Nanobody design against a Gammaproteobacteria zinc finger/thioredoxin putative domain-containing protein

Target sequence: MSNKRVMRWIGAGKSIATDPSVKVLCPVCQKVYLKVRDIPNENNPSEVERQMLCDKCGAFNVLRLTR

Starting nanobody (numbered sequentially along the chain, as is the target): EVKLVESGGGLVQPGGSLRLSCAASGSTLPFLLMGWYRQTPGKQRDLVADIYLGGSTEYGDSVKGRFTISRDNTKNTVYLQMNSLKPEDTAVYYCYGLDSGFYFYWGQGTQVTVSS

The predicted pose of the binder on its target:
Amino acid sequence: MSNKRVMRWIGAGKSIATDPSVKVLCPVCQKVYLKVRDIPNENNPSEVERQMLCDKCGAFNVLRLTR
Amino acid sequence: EVKLVESGGGLVQPGGSLRLSCAASGSTLPFLLMGWYRQTPGKQRDLVADIYLGGSTEYGDSVKGRFTISRDNTKNTVYLQMNSLKPEDTAVYYCYGLDSGFYFYWGQGTQVTVSS
Repeated sequence: MSNKRVMRWIGAGKSIATDPSVKVLCPVCQKVYLKVRDIPNENNPSEVERQMLCDKCGAFNVLRLTR
Repeated sequence: EVKLVESGGGLVQPGGSLRLSCAASGSTLPFLLMGWYRQTPGKQRDLVADIYLGGSTEYGDSVKGRFTISRDNTKNTVYLQMNSLKPEDTAVYYCYGLDSGFYFYWGQGTQVTVSS
């Protein structure tokens, strides 16, 4: 509602969860696209952490996906 | 464990209506986002509609004005009312959701077929 940054993170999470190659502007700075990297969970190989990082402002979030 | 359970698909004539439901079982907190994508064979999944925890909605251009998404936060359930159905709405409809821990879930899909 009043938290536009939170809403942008939720939208980014949706877009990147469905297609990790999609270009999504950083929800914080809105100047560059998020970098996306998948890190397998060594302790639970059915899970992947999909990291979303902004190289410009350092904003960061992680999606958790089950394969 | 959390699962998305879909219902309401089927066969309908052009101009008809269907209502899809999707319940998130095993979760005590409301999902941040719930909605549907649809897919025809050989194509990518396309956004149909989704609804944020705060009530904001998104619709694909081809369904605006015909489909309505709504949610019941107390049941973690999302509904898609599909009116004025057309043959081009024929697809598998996949429920999806993003929970408060940023876990992303897909349902198994439900077939909607619009044919005379």

All structures and binding outcomes here are computer predictions, not measurements.

1. What does the mutation Y103Q, in the nanobody's CDR3, do to the starting design? Result: The variant ranks worse, so the starting design remains the incumbent, meaning the best design so far. Y103 lies against target R64, whereas with glutamine the nanobody cannot be placed reliably. A flat ring probably supports the long arginine side chain better than a flexible amide does.

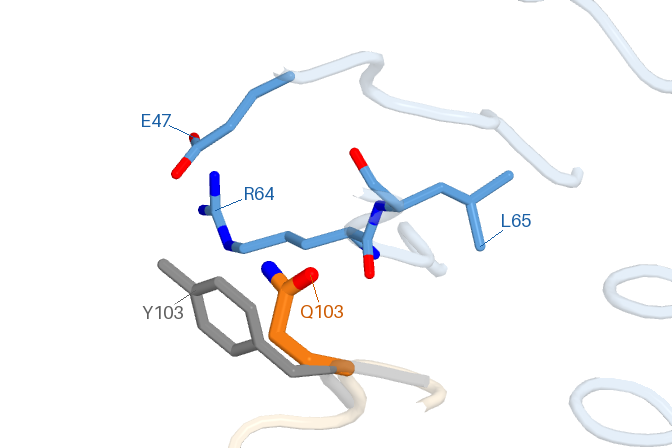
Y103Q, overlaid on the earlier pose, near target E47, R64 and L65, with the old side chain gray, the new one orange and target residues blue. Dashes in these pictures mark polar contacts in a single prediction; the discussion ignores those that don't recur across predictions.

2. How does F102W, also in CDR3, compare? Result: It is a predicted gain and becomes the incumbent. F102 touches target W9, M52, N61, V62 and L63, and forms a backbone-to-backbone hydrogen bond with R64. Tryptophan keeps that bond and the packing except at V62, and also reaches I10 and G13. Its larger ring seems to fill this mostly nonpolar space between the target's helix and strands more completely.

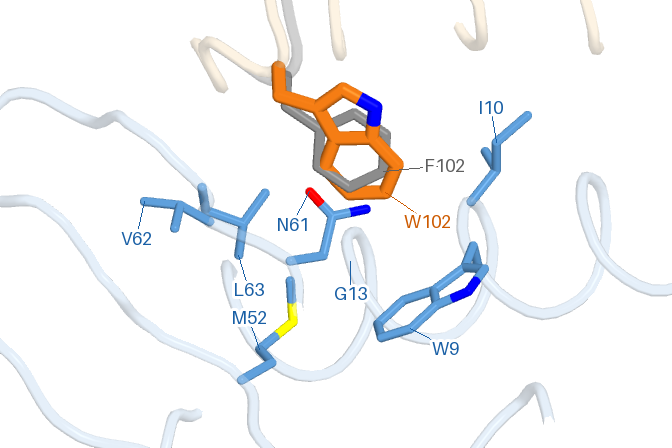
F102W with target W9, I10, G13, M52, N61, V62 and L63.

3. What happens with L98F in CDR3? Result: The predicted loss is large, and the mutation is dropped. L98 rests on I10 in the target's helix, but the phenylalanine variant has no dependable binding position. Both side chains are hydrophobic, so the likely problem is shape: a rigid ring may not fit where leucine does.

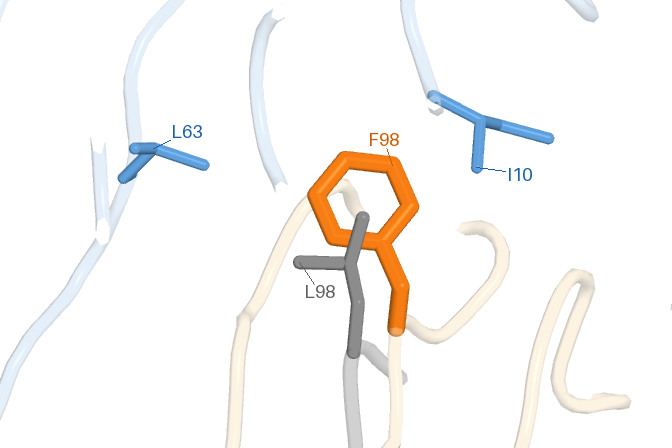
L98F beside target I10 and L63.

4. How do the neighboring CDR3 mutations Y103K and F104W fare together? Result: This variant ranks far worse and is set aside. In the incumbent, Y103 contacts target R64, while F104 touches A17 and hydrogen-bonds to R64 backbone to backbone. The variant's placement is uncertain. Lysine could repel the arginine and tryptophan could crowd the helix, but their effects cannot be separated.

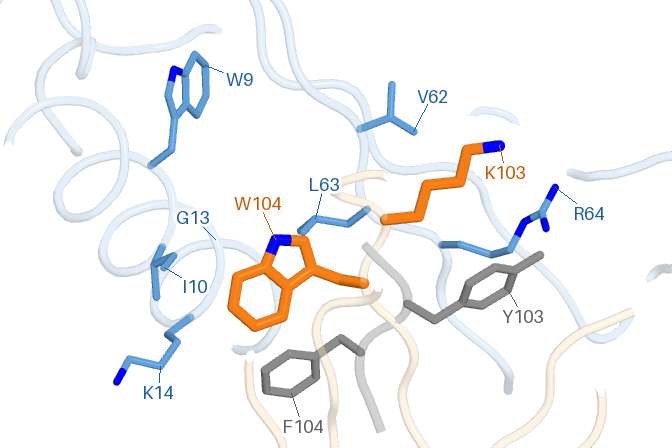
Y103K and F104W with target W9, I10, G13, K14, V62, L63 and R64.

5. What comes of Y52L in CDR2 combined with W102F? Result: A large predicted loss leaves the incumbent in place. Y52 covers target M7 and I10, and W102 sits between helix and strands; with both replaced, no reliable complex emerges. The starting design has a defined interface with F102, which suggests that losing the tyrosine contributes, although Y52L is not tested alone.

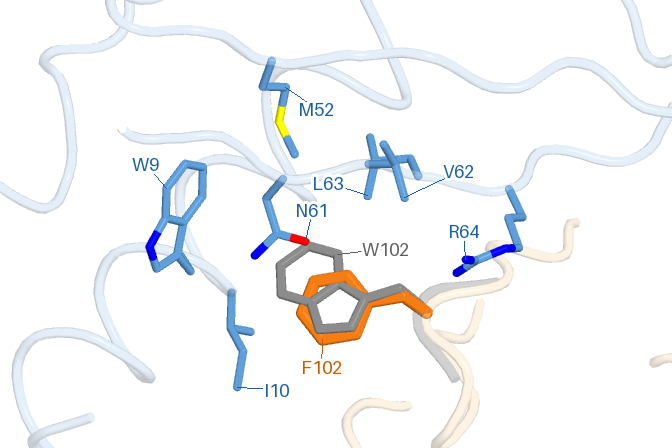
W102F with target W9, I10, M52, N61, V62, L63 and R64.

6. What is the effect of W102H? Result: It ranks far worse, and tryptophan stays. The prediction no longer settles on a binding position. Histidine is aromatic, but smaller and more polar, so it is probably a poor partner for the target's W9, I10, M52 and L63, which the tryptophan touches.

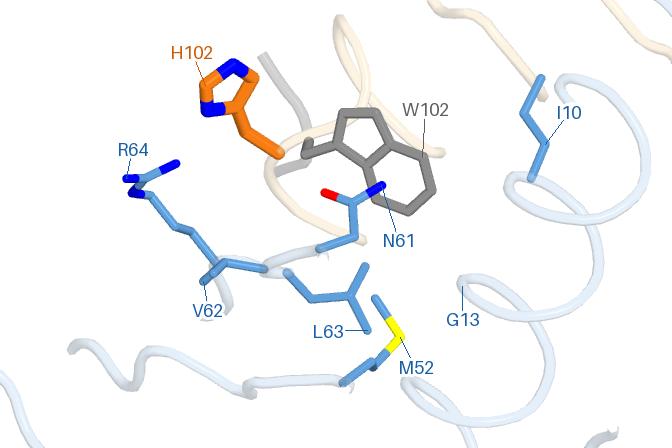
W102H, overlaid on the earlier pose, among target I10, G13, M52, N61, V62, L63 and R64.

7. How does W102S compare? Result: The variant shows a large predicted loss and is discarded. Its docking is too uncertain to assign contacts. Serine could in principle still make the backbone hydrogen bond to target R64, but it would leave the tryptophan's space nearly empty, which suggests that the bond needs side-chain packing to support it.

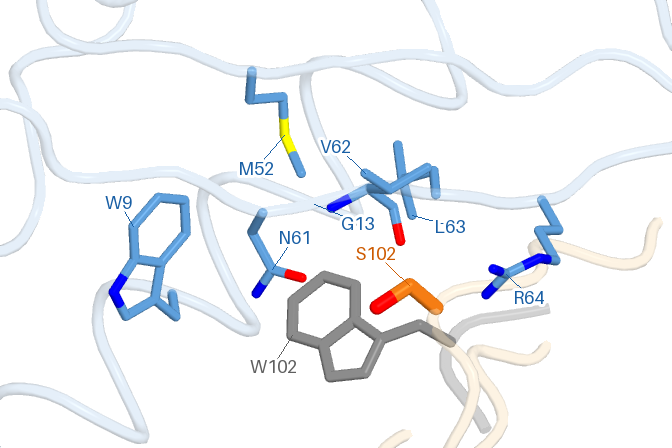
W102S, overlaid on the earlier pose, among target W9, G13, M52, N61, V62, L63 and R64.

8. What does Y103F do? Result: It ranks better and joins W102 in the new incumbent. Where tyrosine touches only target R64, phenylalanine also meets E47, L65 and T66. Elsewhere, the nanobody's framework R45 gains a hydrogen bond to the backbone of target T18, and F104 reaches target K14. Taken with Y103Q, this suggests that the ring is the useful part, and that removing the hydroxyl lets the loop settle differently.

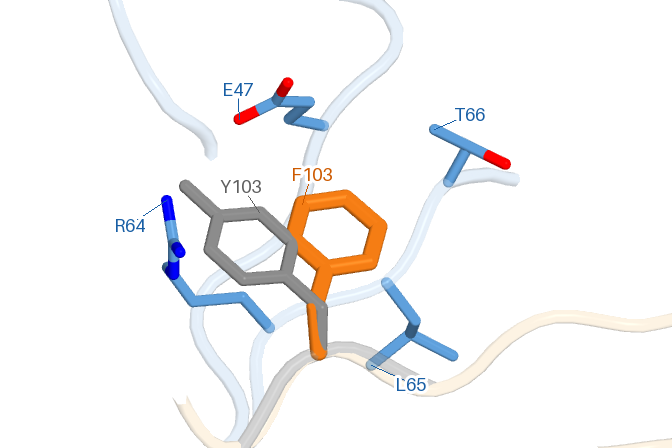
Y103F with target E47, R64, L65 and T66.

9. How do S56M and E58K, both in CDR2, fare together? Result: The pair brings a predicted gain, and both are carried forward. S56 only grazes target M7, whereas methionine packs against it. E58 has a salt bridge to target K14, while K58 finds no consistent partner. F104 also gains contact with target T18. Added nonpolar packing may outweigh the lost charge pair, but neither mutation can be credited alone.

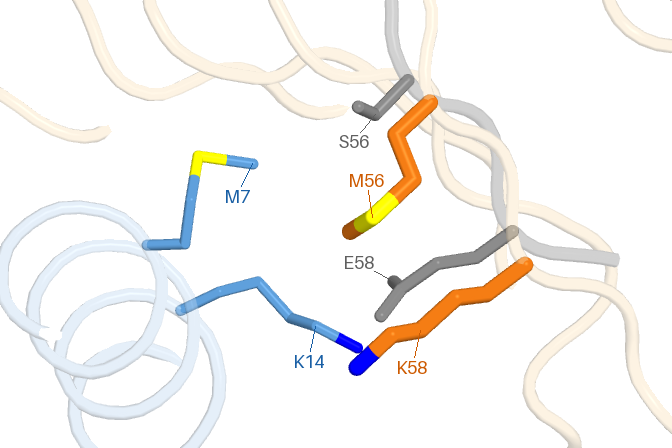
S56M and E58K with target M7 and K14.

10. What follows from Y52V in CDR2? Result: The variant ranks far worse, so Y52 is retained. Tyrosine spans target M7 and I10, but valine reaches only M7. The nanobody's M56 loses target M7, F104 loses T18, and K58 now lies near the like-charged target K14. The large ring apparently both covers the helix and keeps the surrounding interface aligned.

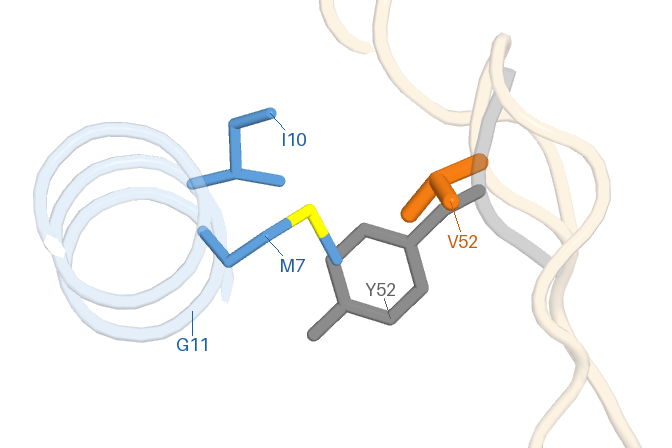
Y52V with target M7, I10 and G11.

11. What happens when L33I in CDR1 is paired with M56V? Result: This variant ranks better and takes over as the incumbent. Both positions keep their target partners: I10 and K14 for position 33, and M7 for position 56. The nanobody's framework Y37 gains packing against target K14. The less flexible, beta-branched side chains may fit more snugly, but the contacts say little about why, or about which mutation matters.

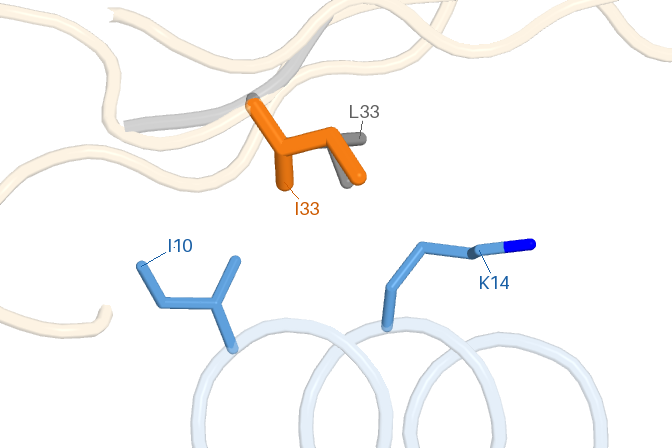
L33I with target I10 and K14.

12. How does the CDR3 pair Y96I and F104R compare? Result: The predicted loss is large, and neither is kept. In the incumbent, Y96 lies along target K14, and F104 covers K14, A17 and T18. The variant cannot be positioned with any certainty. It removes both rings from beside the lysine and brings a positive charge near it, and either could be responsible.

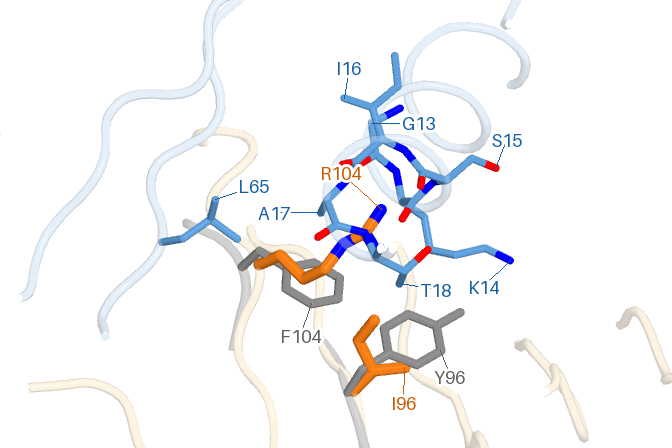
Y96I and F104R, overlaid on the earlier pose, with target G13, K14, S15, I16, A17, T18 and L65.

13. What do Y52V and V56N do together in CDR2? Result: They rank far worse, and the incumbent stands. Y52 and V56 both contact target M7, with Y52 also covering I10; the variant yields no trustworthy arrangement. Asparagine is a polar partner for methionine, but Y52V alone causes a large predicted loss in variant 10, so the share due to V56N is unknown.

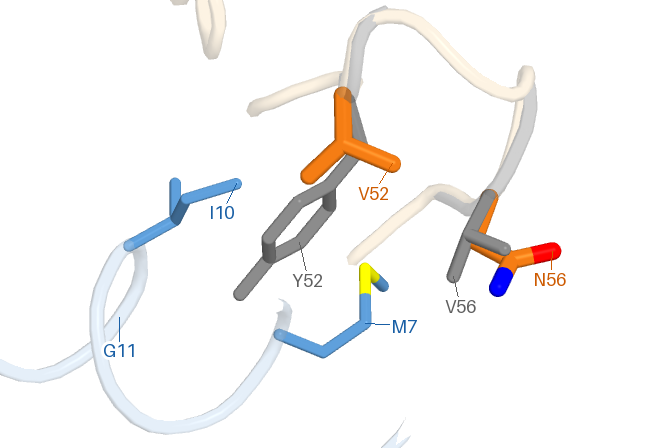
Y52V and V56N, overlaid on the earlier pose, with target M7, I10 and G11.

14. What is the effect of I33V with Y96F? Result: The variant ranks about the same, so the incumbent keeps I33 and Y96. Valine still touches target I10 and K14, phenylalanine still lies against K14, and the nanobody's Y52 adds contact with target G11. Unless the two effects cancel, neither the extra carbon at 33 nor the hydroxyl at 96 seems essential.

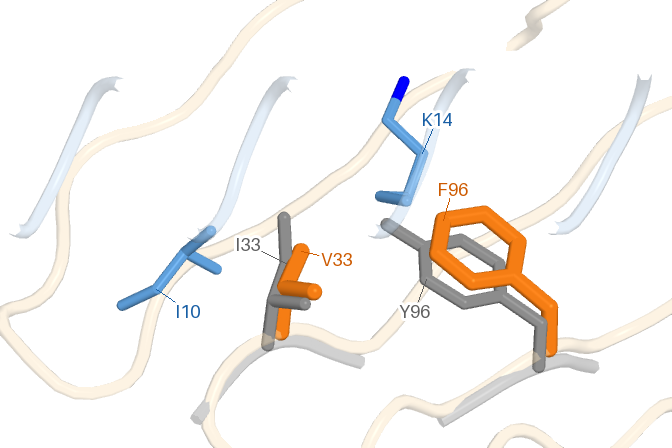
I33V and Y96F with target I10 and K14.

15. How does D50S in CDR2 fare alongside Y96S? Result: A large predicted loss rules the pair out. D50 forms a salt bridge with target K14 while Y96 packs against the same lysine, and with serines the binding position is unresolved. The variant removes both a countercharge for the lysine's tip and a surface for its carbon chain; their separate importance is unclear.

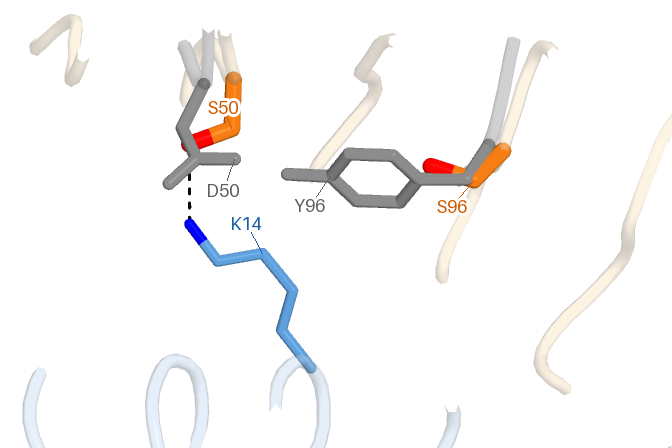
D50S and Y96S around target K14.

16. What comes of L32F in CDR1 together with F104K? Result: The variant ranks far worse and is not carried forward. L32 normally touches target I10, and F104 sits on K14, A17 and T18, but the variant has no well-defined placement. Crowding at I10 and repulsion from K14 are both plausible, and this pair cannot distinguish them.

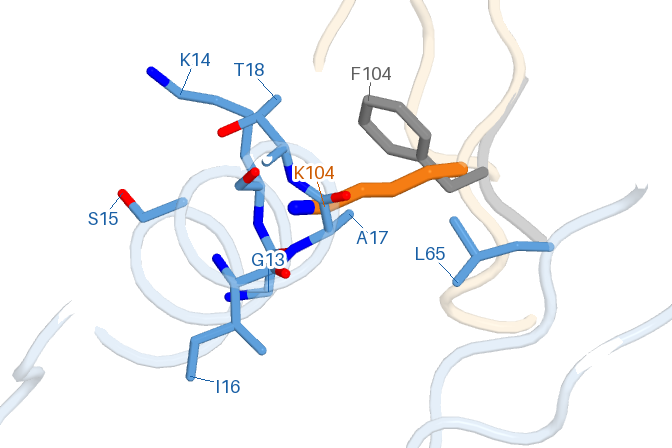
F104K, overlaid on the earlier pose, with target G13, K14, S15, I16, A17, T18 and L65.

17. What does W102V do? Result: It produces a large predicted loss, and W102 remains. In this incumbent, the tryptophan contacts target W9, G13, M52, N61 and L63; with valine, the docking becomes unreliable. Being hydrophobic is apparently not enough. The series at this position points to a need for a large, mostly nonpolar ring.

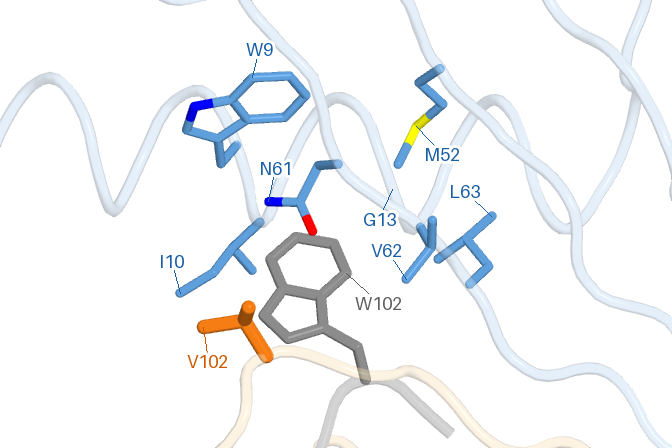
W102V with target W9, I10, G13, M52, N61, V62 and L63.

18. How do D50W and F104E compare with the incumbent? Result: Together they rank far worse and are dropped. The incumbent engages target K14 through D50's salt bridge and F104's ring, while the variant gives no credible pose. Swapping the locations of acid and ring around the lysine evidently does not preserve the fit, though neither mutation is isolated.

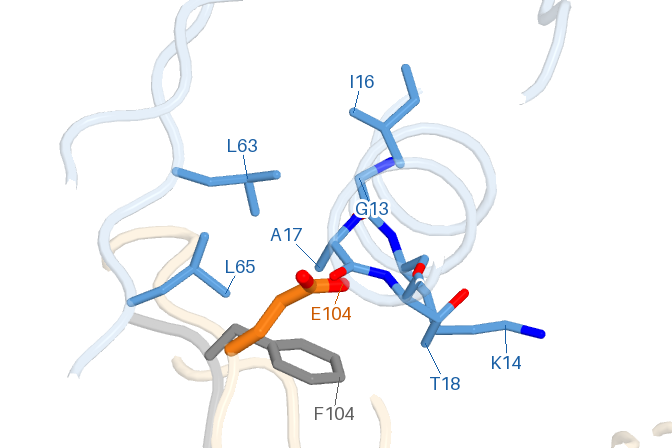
F104E, overlaid on the earlier pose, with target G13, K14, I16, A17, T18, L63 and L65.

19. What happens with F104N? Result: The predicted loss is large, so F104 stays. Phenylalanine covers target K14, A17 and T18 while its backbone pairs with R64, and asparagine leaves the complex poorly defined. This single mutation suggests that the helix needs a sizable nonpolar surface here. The paired variants carrying arginine, lysine or glutamate agree, while the one carrying tryptophan hints at a size limit.

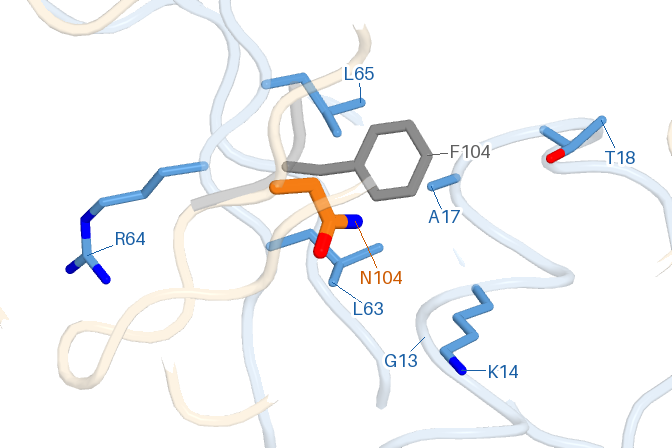
F104N with target G13, K14, A17, T18, L63, R64 and L65.

The best design overall is variant 11, which differs from the start by L33I, S56V, E58K, F102W and Y103F. It ranks far better than the starting nanobody, and its interface is predicted with confidence.

Final sequence: EVKLVESGGGLVQPGGSLRLSCAASGSTLPFLIMGWYRQTPGKQRDLVADIYLGGVTKYGDSVKGRFTISRDNTKNTVYLQMNSLKPEDTAVYYCYGLDSGWFFYWGQGTQVTVSS

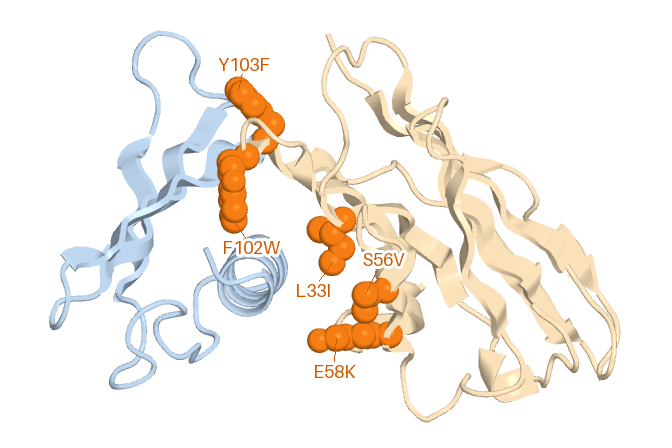
The final complex, with the target pale blue, the nanobody pale orange and the side chains that differ from the start shown as orange spheres.

For this target, the predictions favor a binder that covers the helical face from M7 to T18 and pairs its CDR3 backbone with strand residue R64. Nanobody positions 102 and 104 make those backbone bonds. Tryptophan is the best residue tried at 102, between helix and strands, and phenylalanine at 104, against the helix. Between them, position 103 favors a ring against target R64, with phenylalanine ahead of tyrosine.

Target M7 and I10 are best served by the nanobody's Y52, supported by aliphatic side chains at 32, 33 and 56. Target K14 is met by an acid at 50, rings at 37, 96 and 104, and a hydrogen bond from Y37, although D50 and Y96 are only ever changed in paired variants. The salt bridge from position 58 appears dispensable, at least alongside a nonpolar residue at 56. Framework Y37 and W106 cover target T18.

The predictions argue against small or polar residues at 102, polar or charged ones at 103 and 104, shrinking Y52, enlarging L98 to phenylalanine, and removing D50 and Y96 together.